# Reshaping a nanobody against PemK

The very last residue of PemK is a leucine, and in the model it sits beside a stretch of helix rich in valine, leucine and phenylalanine. Together with neighbouring strands and polar loops, this forms our site on the growth inhibitor from Bacillaceae. The binder is a 117-residue nanobody.

PemK sequence: MEPGHIYRLDFPYEFGQGYKNRPVLIIVVNTDYGKAVGLKITGNGDYEFREEIKNSPDSNLTKQSFVQYDRYSYFDNQALTPVGKLSEDDFKNIVHLFLQYHQL

Starting nanobody: QVQLVESGGGLVQSGDSLRLSCTASGRISSFFVVGWYRQAPGKRRELVADIAVGDVTNYADSVKGRFTISRDNTKDTVYLQMNSLKPEDTAVYYCNARYLFGPEQYWGKGTQVTVSS

Modelled complex:
Amino acid sequence: MEPGHIYRLDFPYEFGQGYKNRPVLIIVVNTDYGKAVGLKITGNGDYEFREEIKNSPDSNLTKQSFVQYDRYSYFDNQALTPVGKLSEDDFKNIVHLFLQYHQL
Amino acid sequence: QVQLVESGGGLVQSGDSLRLSCTASGRISSFFVVGWYRQAPGKRRELVADIAVGDVTNYADSVKGRFTISRDNTKDTVYLQMNSLKPEDTAVYYCNARYLFGPEQYWGKGTQVTVSS
Repeated sequence: MEPGHIYRLDFPYEFGQGYKNRPVLIIVVNTDYGKAVGLKITGNGDYEFREEIKNSPDSNLTKQSFVQYDRYSYFDNQALTPVGKLSEDDFKNIVHLFLQYHQL
Repeated sequence: QVQLVESGGGLVQSGDSLRLSCTASGRISSFFVVGWYRQAPGKRRELVADIAVGDVTNYADSVKGRFTISRDNTKDTVYLQMNSLKPEDTAVYYCNARYLFGPEQYWGKGTQVTVSS
């Protein structure tokens, strides 16, 4: 896995049990612990803390998409083929919002 | 355990430039934020600049436009380019690195920067 890349992963539901396979943006990979941190990507922007992916021609997302930056999940670092990637500008914007929300 | 080693400090005159380096014994790209702090005698340690994943940078107001932080992941090194140095920049400069979560921070031993008038 690589930061700024999008993978299809099982992301846990916010409430209740279970997972949904969906696009997930990887923001950091800790190779020493074999873990990655990912943010949910969704087509629904009507909720708080969802930021539109504005100009990422290599994302390979087929519709208007949003990154939810107030929540994250852990994943095992794996040699997976990405769906696509964010542009540097879009990724920088998401990381900036994440840093602000989590006071990092 | 990761170790951070600073280098590039020294004695310079006002208006001079220095470049500090911070080299990690582990992968610098595994940290969420890597940065530089400084402490002058009798003062609190203060943030100078940091760099997060995606090369998101942050600068203290006192150094904006004069200092530039950068990262080279192939060398596991973060740099602080310090231009137009002033006597008030005199301090010990510390490298700091943090993972996204957990209490663990790593600090270097520091490098002295002294700017004479």

All structures and outcomes here are model predictions, and none has been checked by experiment. Residues are numbered sequentially along each chain, without an antibody numbering scheme.

At the start, the nanobody's CDR1 loop meets the target's Asn30, Thr31 and terminal Leu104, CDR2 lies against the helix around Val95, and CDR3 reaches Tyr33, Val37 and Tyr74. Each step makes one or more swaps in the current lead, the best design so far, and is compared with it.

## Step 1: L100Y

The binder's Leu100, in CDR3, rests against the target's Val37 and Phe98. Swapping it for tyrosine brings a large predicted loss. The model finds no reliable placement for the binder, so there are no new contacts to read. A rigid ring tipped with a hydroxyl may be too bulky or too polar for this greasy spot.

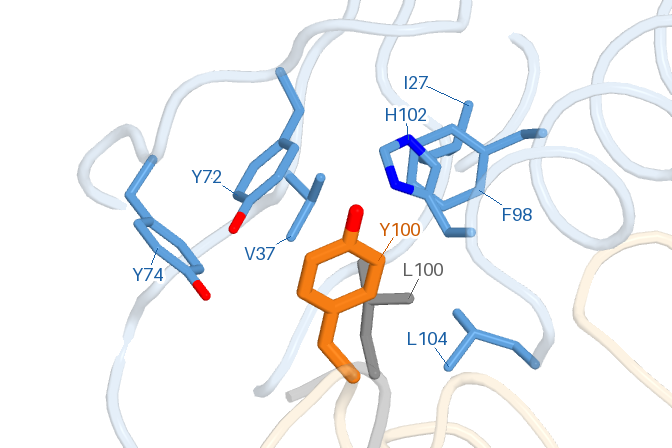
L100Y near the target's Val37, Tyr74 and Phe98, with the old side chain in gray, the new one in orange and target residues in blue. Dashes in these pictures mark polar contacts in a single prediction; the discussion ignores those that don't recur across predictions.

## Step 2: F32Y

In CDR1, Phe32 touches the target's Val28, Phe98, Leu99 and Leu104. With tyrosine there, the design ranks lower and its pose becomes uncertain. The only addition is a hydroxyl, which probably has no good partner among these nonpolar side chains.

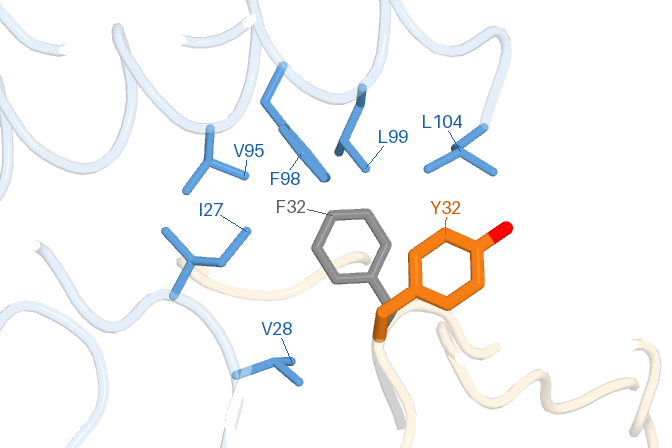
F32Y beside the target's Val28, Phe98, Leu99 and Leu104.

## Step 3: S30Q/L100Y

The binder's Ser30, in CDR1, touches the target's Asn30 and hydrogen-bonds to Thr31, backbone included. It becomes glutamine, while Leu100, against Val37 and Phe98, again becomes tyrosine. The modelled interface deteriorates sharply, with no dependable pose. L100Y did as much alone, so we learn little about glutamine.

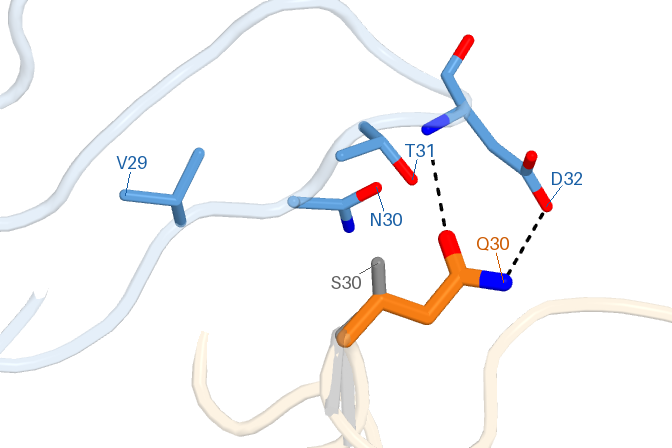
S30Q by the target's Asn30, Thr31 and Asp32.

## Step 4: S30D/F32L

Ser30, the partner of the target's Thr31, now becomes aspartate, and Phe32 trades its ring for leucine in the patch formed by Val28, Phe98, Leu99 and Leu104. The result is a large predicted gain, and this design becomes the current lead.

Asp30 keeps the hydrogen bonds and adds close contact with Thr31, despite the like charge of the target's Asp32 nearby. Leu32 touches only Leu99 and Leu104, while the binder's Leu100 picks up Tyr72. A carboxylate is a good hydrogen-bond acceptor, and a smaller residue at 32 may let the loops settle, but this step cannot divide the credit.

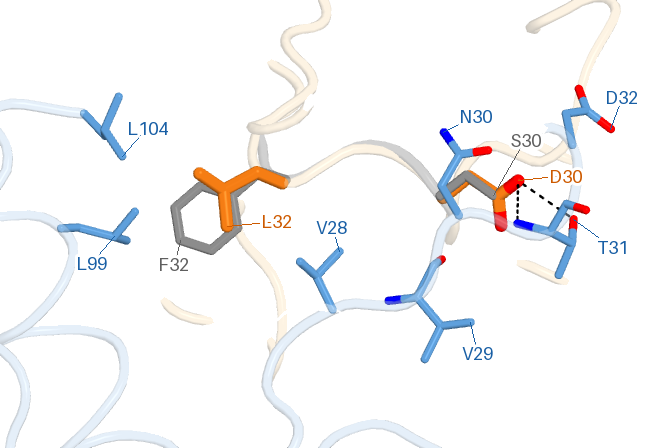
S30D/F32L with the target's Asn30, Thr31, Asp32, Leu99 and Leu104.

## Step 5: F101I

In the current lead, CDR3's Phe101 lies against the target's Asn30, Tyr33, Lys35, Ala36, Val37 and Tyr74. Isoleucine ranks higher and is carried forward.

Ile101 keeps all those neighbours except Tyr33, and its backbone forms a hydrogen bond to Asn30. Next door, Leu100 reaches the target's Val28. The compact, branched side chain probably lets the loop sit closer to the strands.

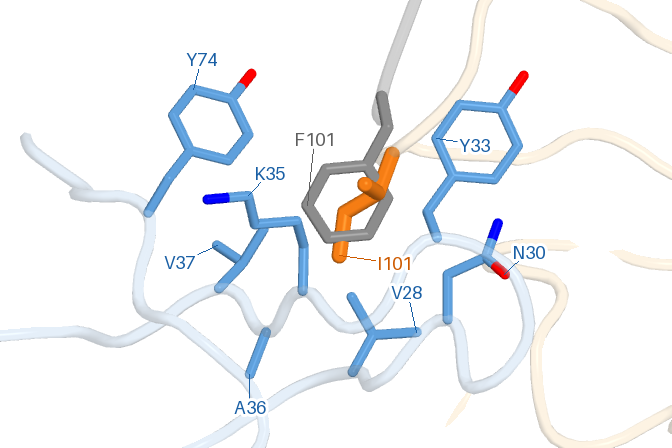
F101I among the target's Asn30, Lys35, Ala36, Val37 and Tyr74.

## Step 6: V53I/I101F

CDR2's Val53, which touches the target's Phe91 and Val95, grows to isoleucine. Ile101, on the strands and bonded to Asn30, returns to phenylalanine. This design ranks far lower.

Ile53 exchanges Val95 for Val28. Phe101 holds only Val37 and Tyr74 and lacks the backbone bond, and Leu100 loses Val28, although the binder's Tyr99 gains Tyr33. Undoing step 5 likely explains part of the drop, and the larger residue at 53 may add to it.

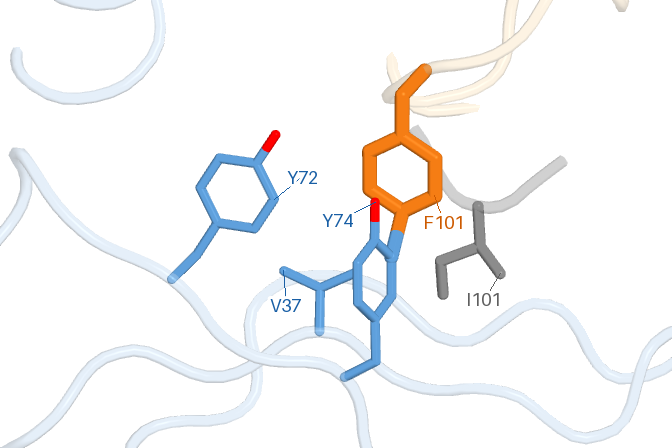
I101F near the target's Val37, Tyr72 and Tyr74, with the old binder laid onto the new pose.

## Step 7: D30S/V53I

Here V53I, next to the target's Phe91 and Val95, is paired with a return to serine at Asp30, the residue bonded to Thr31. The predicted loss is large.

Ser30 touches only Asn30, without the Thr31 bonds it made in the starting design. Ile53 shifts from Phe91 toward Ile27 and Val28, and Leu100 lets go of Val28. Both V53I designs fare badly, which casts suspicion on extra bulk there, though neither isolates it.

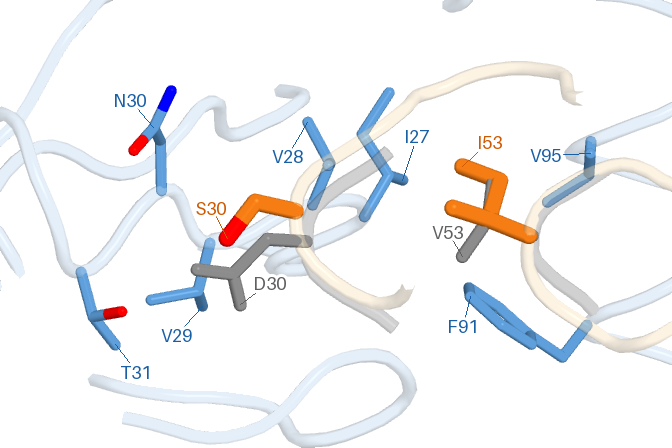
D30S/V53I with the target's Ile27, Val28, Asn30, Thr31 and Val95.

## Step 8: S29A/L32F

CDR1's Ser29, which only grazes the target's Val28 and Val29, becomes alanine. Leu32, against Leu99 and Leu104, goes back to phenylalanine. The modelled interface deteriorates.

Ala29 stays at the margin, and Phe32 regains Val28 and Phe98. Touching more of the target evidently does not guarantee a better design.

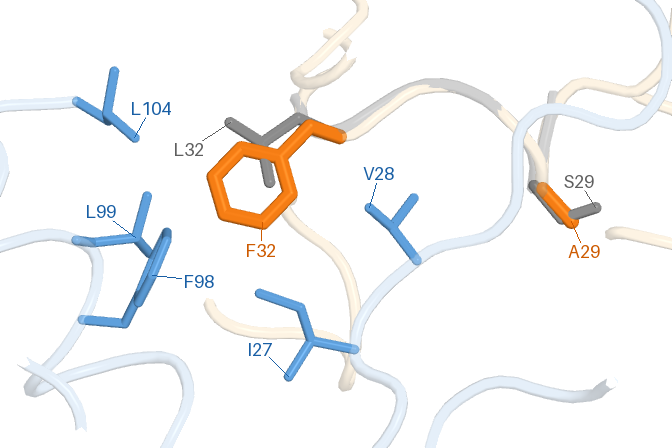
L32F and S29A near the target's Val28, Phe98, Leu99 and Leu104.

## Step 9: S29T/V53N

The peripheral Ser29 becomes threonine, and Val53, against the target's Phe91 and Val95, becomes asparagine. The pair ranks lower.

Thr29 remains marginal. Asn53 hydrogen-bonds to the backbone of the target's Ile27 but gives up Val95. The binder's Leu32 trades Leu104 for Val28, which Leu100 loses. The new bond may not repay the cost of putting an amide in nonpolar surroundings.

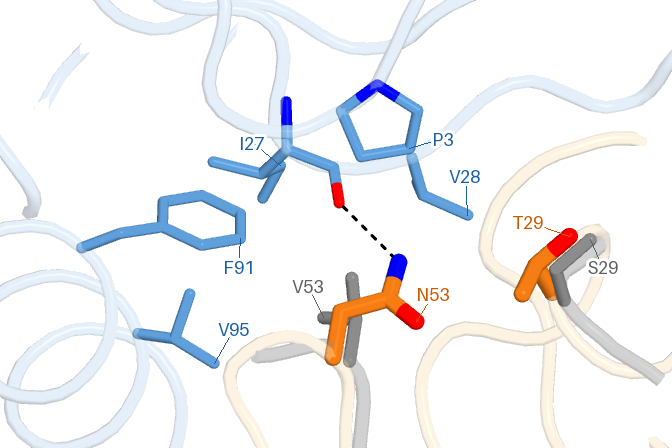
V53N and S29T with the target's Ile27, Val28, Phe91 and Val95.

## Step 10: D30S/E104W

Asp30, bonded to the target's Thr31, becomes serine, while CDR3's Glu104, bonded to the target's Tyr33, becomes tryptophan. The outcome is a predicted loss.

Both sets of hydrogen bonds disappear. Trp104 instead touches the target's Leu104, as does Leu100, which leaves Val28 and gains a backbone bond to Tyr74. Ile101 picks up Tyr33. These additions apparently fail to make up for the missing polar links.

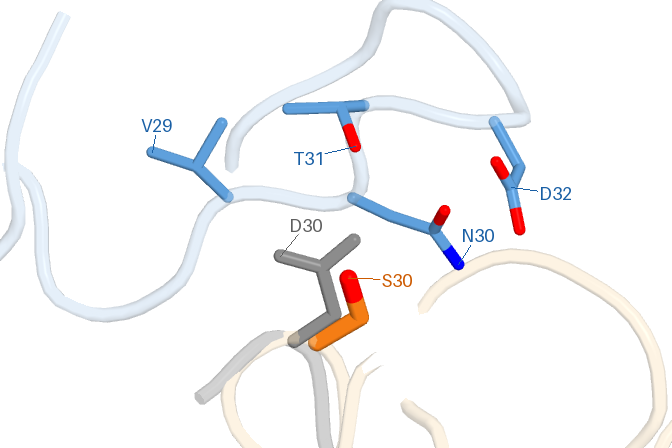
D30S beside the target's Asn30, Thr31 and Asp32.

## Step 11: L32R

The binder's Leu32 nestles against the target's Leu99 and Leu104. With arginine in its place, the design ranks far lower and has no trustworthy pose. A long, charged side chain would likely have to shed water here with little in return.

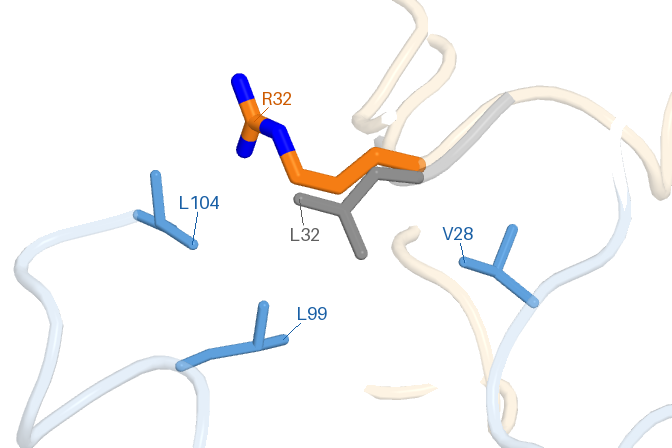
L32R near the target's Val28, Leu99 and Leu104.

## Step 12: G54L/P103V

CDR2's Gly54, in faint contact with the target's Phe91 and Lys92, becomes leucine. CDR3's Pro103, resting on Tyr33, becomes valine. The modelled interface deteriorates severely, and the binder's placement is unresolved. Glycine and proline both shape loops, so either swap could disturb the backbone.

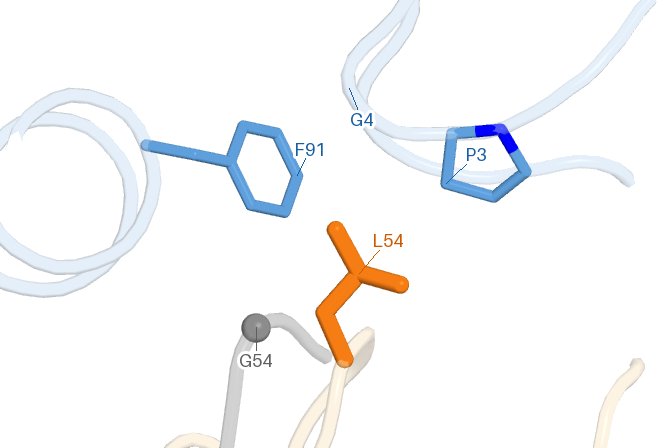
G54L near the target's Pro3, Gly4 and Phe91.

## Step 13: G54N/E104F

Gly54, at the edge of the target's helix, changes to asparagine, and the binder's Glu104, partner of Tyr33, to phenylalanine. Again the predicted loss is large and the pose unclear. Position 54 may have little room for a side chain, but phenylalanine also cannot make glutamate's hydrogen bond, so the cause stays open.

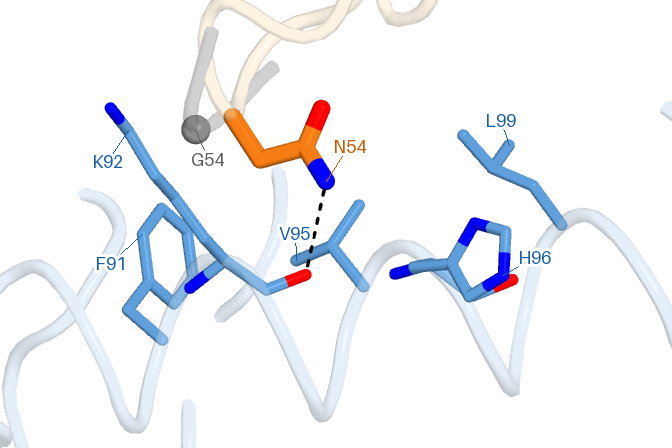
G54N along the target's Phe91, Lys92, Val95 and His96.

## Step 14: L32F

This time Leu32, on the target's Leu99 and Leu104, changes to phenylalanine with no accompanying swap. The design ranks lower.

As in step 8, the ring adds Val28 and Phe98. This isolates a preference for leucine in the current lead and suggests that F32L contributed in step 4. The contacts don't explain why, though leucine may simply fit with less strain.

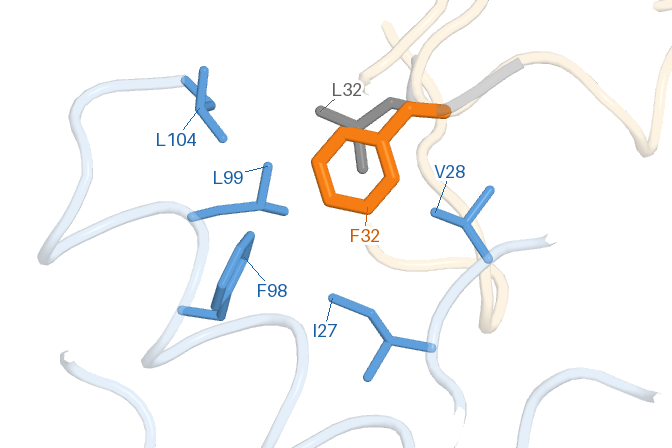
L32F against the target's Val28, Phe98, Leu99 and Leu104.

## Step 15: D30T/R98F

Asp30, which engages the target's Asn30 and Thr31, becomes threonine. CDR3's Arg98, just brushing the target's Leu104, becomes phenylalanine. Together they give a large predicted loss.

Thr30 turns to Val29 and bonds to its backbone, leaving Thr31, while the new phenylalanine finds no lasting partner. Leu32 loses Leu104 and Leu100 loses Val28. A displaced CDR1 is a plausible cause, though either swap could be responsible.

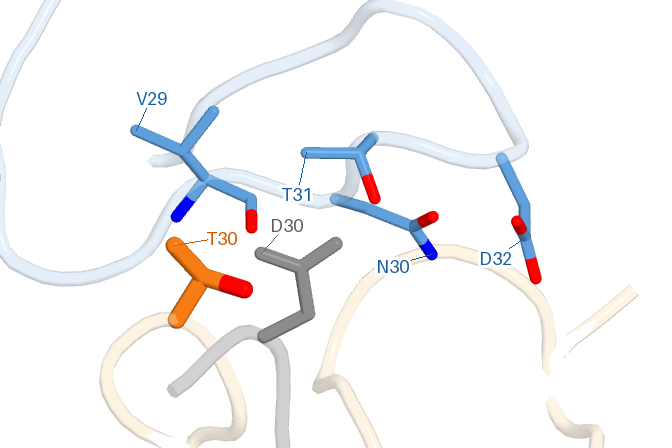
D30T by the target's Val29, Asn30 and Thr31.

## Step 16: I101L/G102D

Ile101, spread across the target's Asn30, Lys35, Ala36, Val37 and Tyr74, becomes leucine. Its neighbour Gly102, which skims Tyr33, becomes aspartate. The modelled interface deteriorates.

Leu101 retains only Lys35 and Tyr74 and loses the backbone bond. Asp102 makes no consistent contact, and Leu100 slips off Val28. Isoleucine's branching close to the backbone may matter, or the loop may need its glycine.

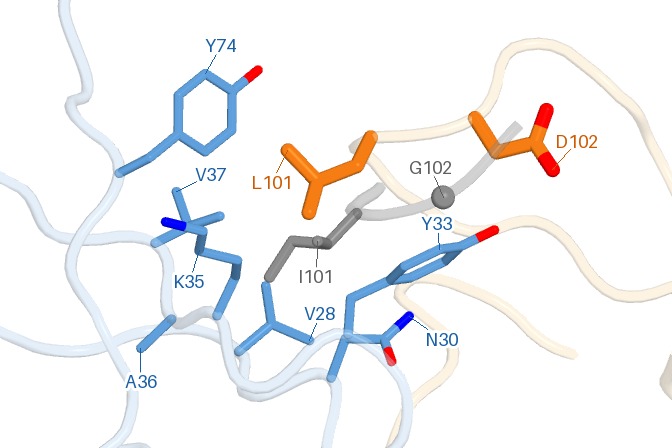
I101L/G102D with the target's Asn30, Tyr33, Lys35, Val37 and Tyr74.

## Step 17: L32P/D55V

Proline replaces Leu32 next to the target's Leu99 and Leu104, and valine replaces CDR2's Asp55, which hardly reaches Lys92. The design ranks far lower, with no settled pose. Proline restricts the backbone and lacks leucine's reach, making it the likelier cause, although D55V is not tested alone.

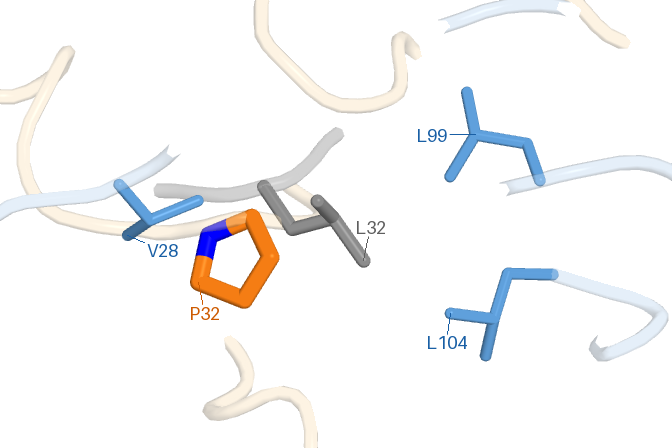
L32P near the target's Val28, Leu99 and Leu104.

## Step 18: F31L/Y99T

CDR1's Phe31, only lightly touching the target's Val28, becomes leucine. CDR3's Tyr99, against Asn30, becomes threonine. The modelled interface improves, and both swaps are kept.

Leu31 stays marginal and Thr99 has no persistent contact, so the gain seems indirect. Leu32 adds Val28, while Leu100 exchanges Val28 for the target's Leu104 and gains a backbone bond to Tyr74. Asp30 fits less snugly against Thr31 but keeps its hydrogen bonds. Trimming the rings may let these neighbours settle, though neither swap can be credited alone.

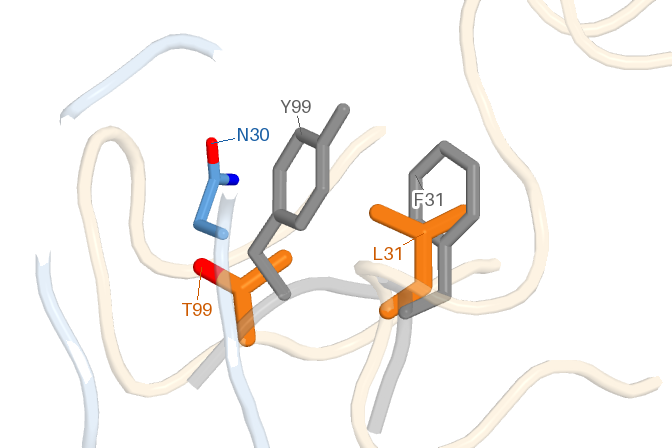
F31L/Y99T with the target's Asn30.

## What PemK wants from a binder

The best design overall comes from step 18 and carries S30D/F31L/F32L/Y99T/F101I. It ranks far higher than the start, and its interface is predicted with confidence.

Final nanobody: QVQLVESGGGLVQSGDSLRLSCTASGRISDLLVVGWYRQAPGKRRELVADIAVGDVTNYADSVKGRFTISRDNTKDTVYLQMNSLKPEDTAVYYCNARTLIGPEQYWGKGTQVTVSS

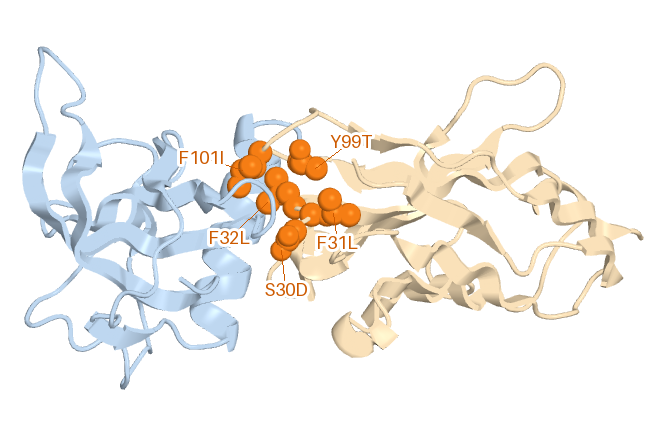
The final complex, with PemK in pale blue, the nanobody in pale orange and side chains that differ from the start as orange spheres.

The predictions favor a core of medium-sized aliphatic side chains. The binder's Leu32 covers the target's Val28, Leu99 and Leu104. Leu100 sits among Val37, Tyr72, Phe98 and Leu104, with its backbone bonded to Tyr74, and Ile101 spans Asn30, Tyr33, Lys35 to Val37, and Tyr74. In CDR2, Val53 meets Val28 and Val95, while Val56, never varied, lies along the helix.

At the polar rim, the favored designs have Asp30 hydrogen-bonded to the target's Thr31, joined in the final model by the binder's Arg27. They also keep Gly54, Gly102, Pro103 and Glu104 and prefer smaller residues at 31 and 99, although all this evidence comes from paired swaps.

The clearest things to avoid, according to the predictions, are aromatic rings at binder positions 32, 100 and 101, and arginine at 32. Proline at 32 and larger or polar residues at 53 also look risky. On this surface, the model favors a compact fit over extra bulk, even when the larger residue touches more.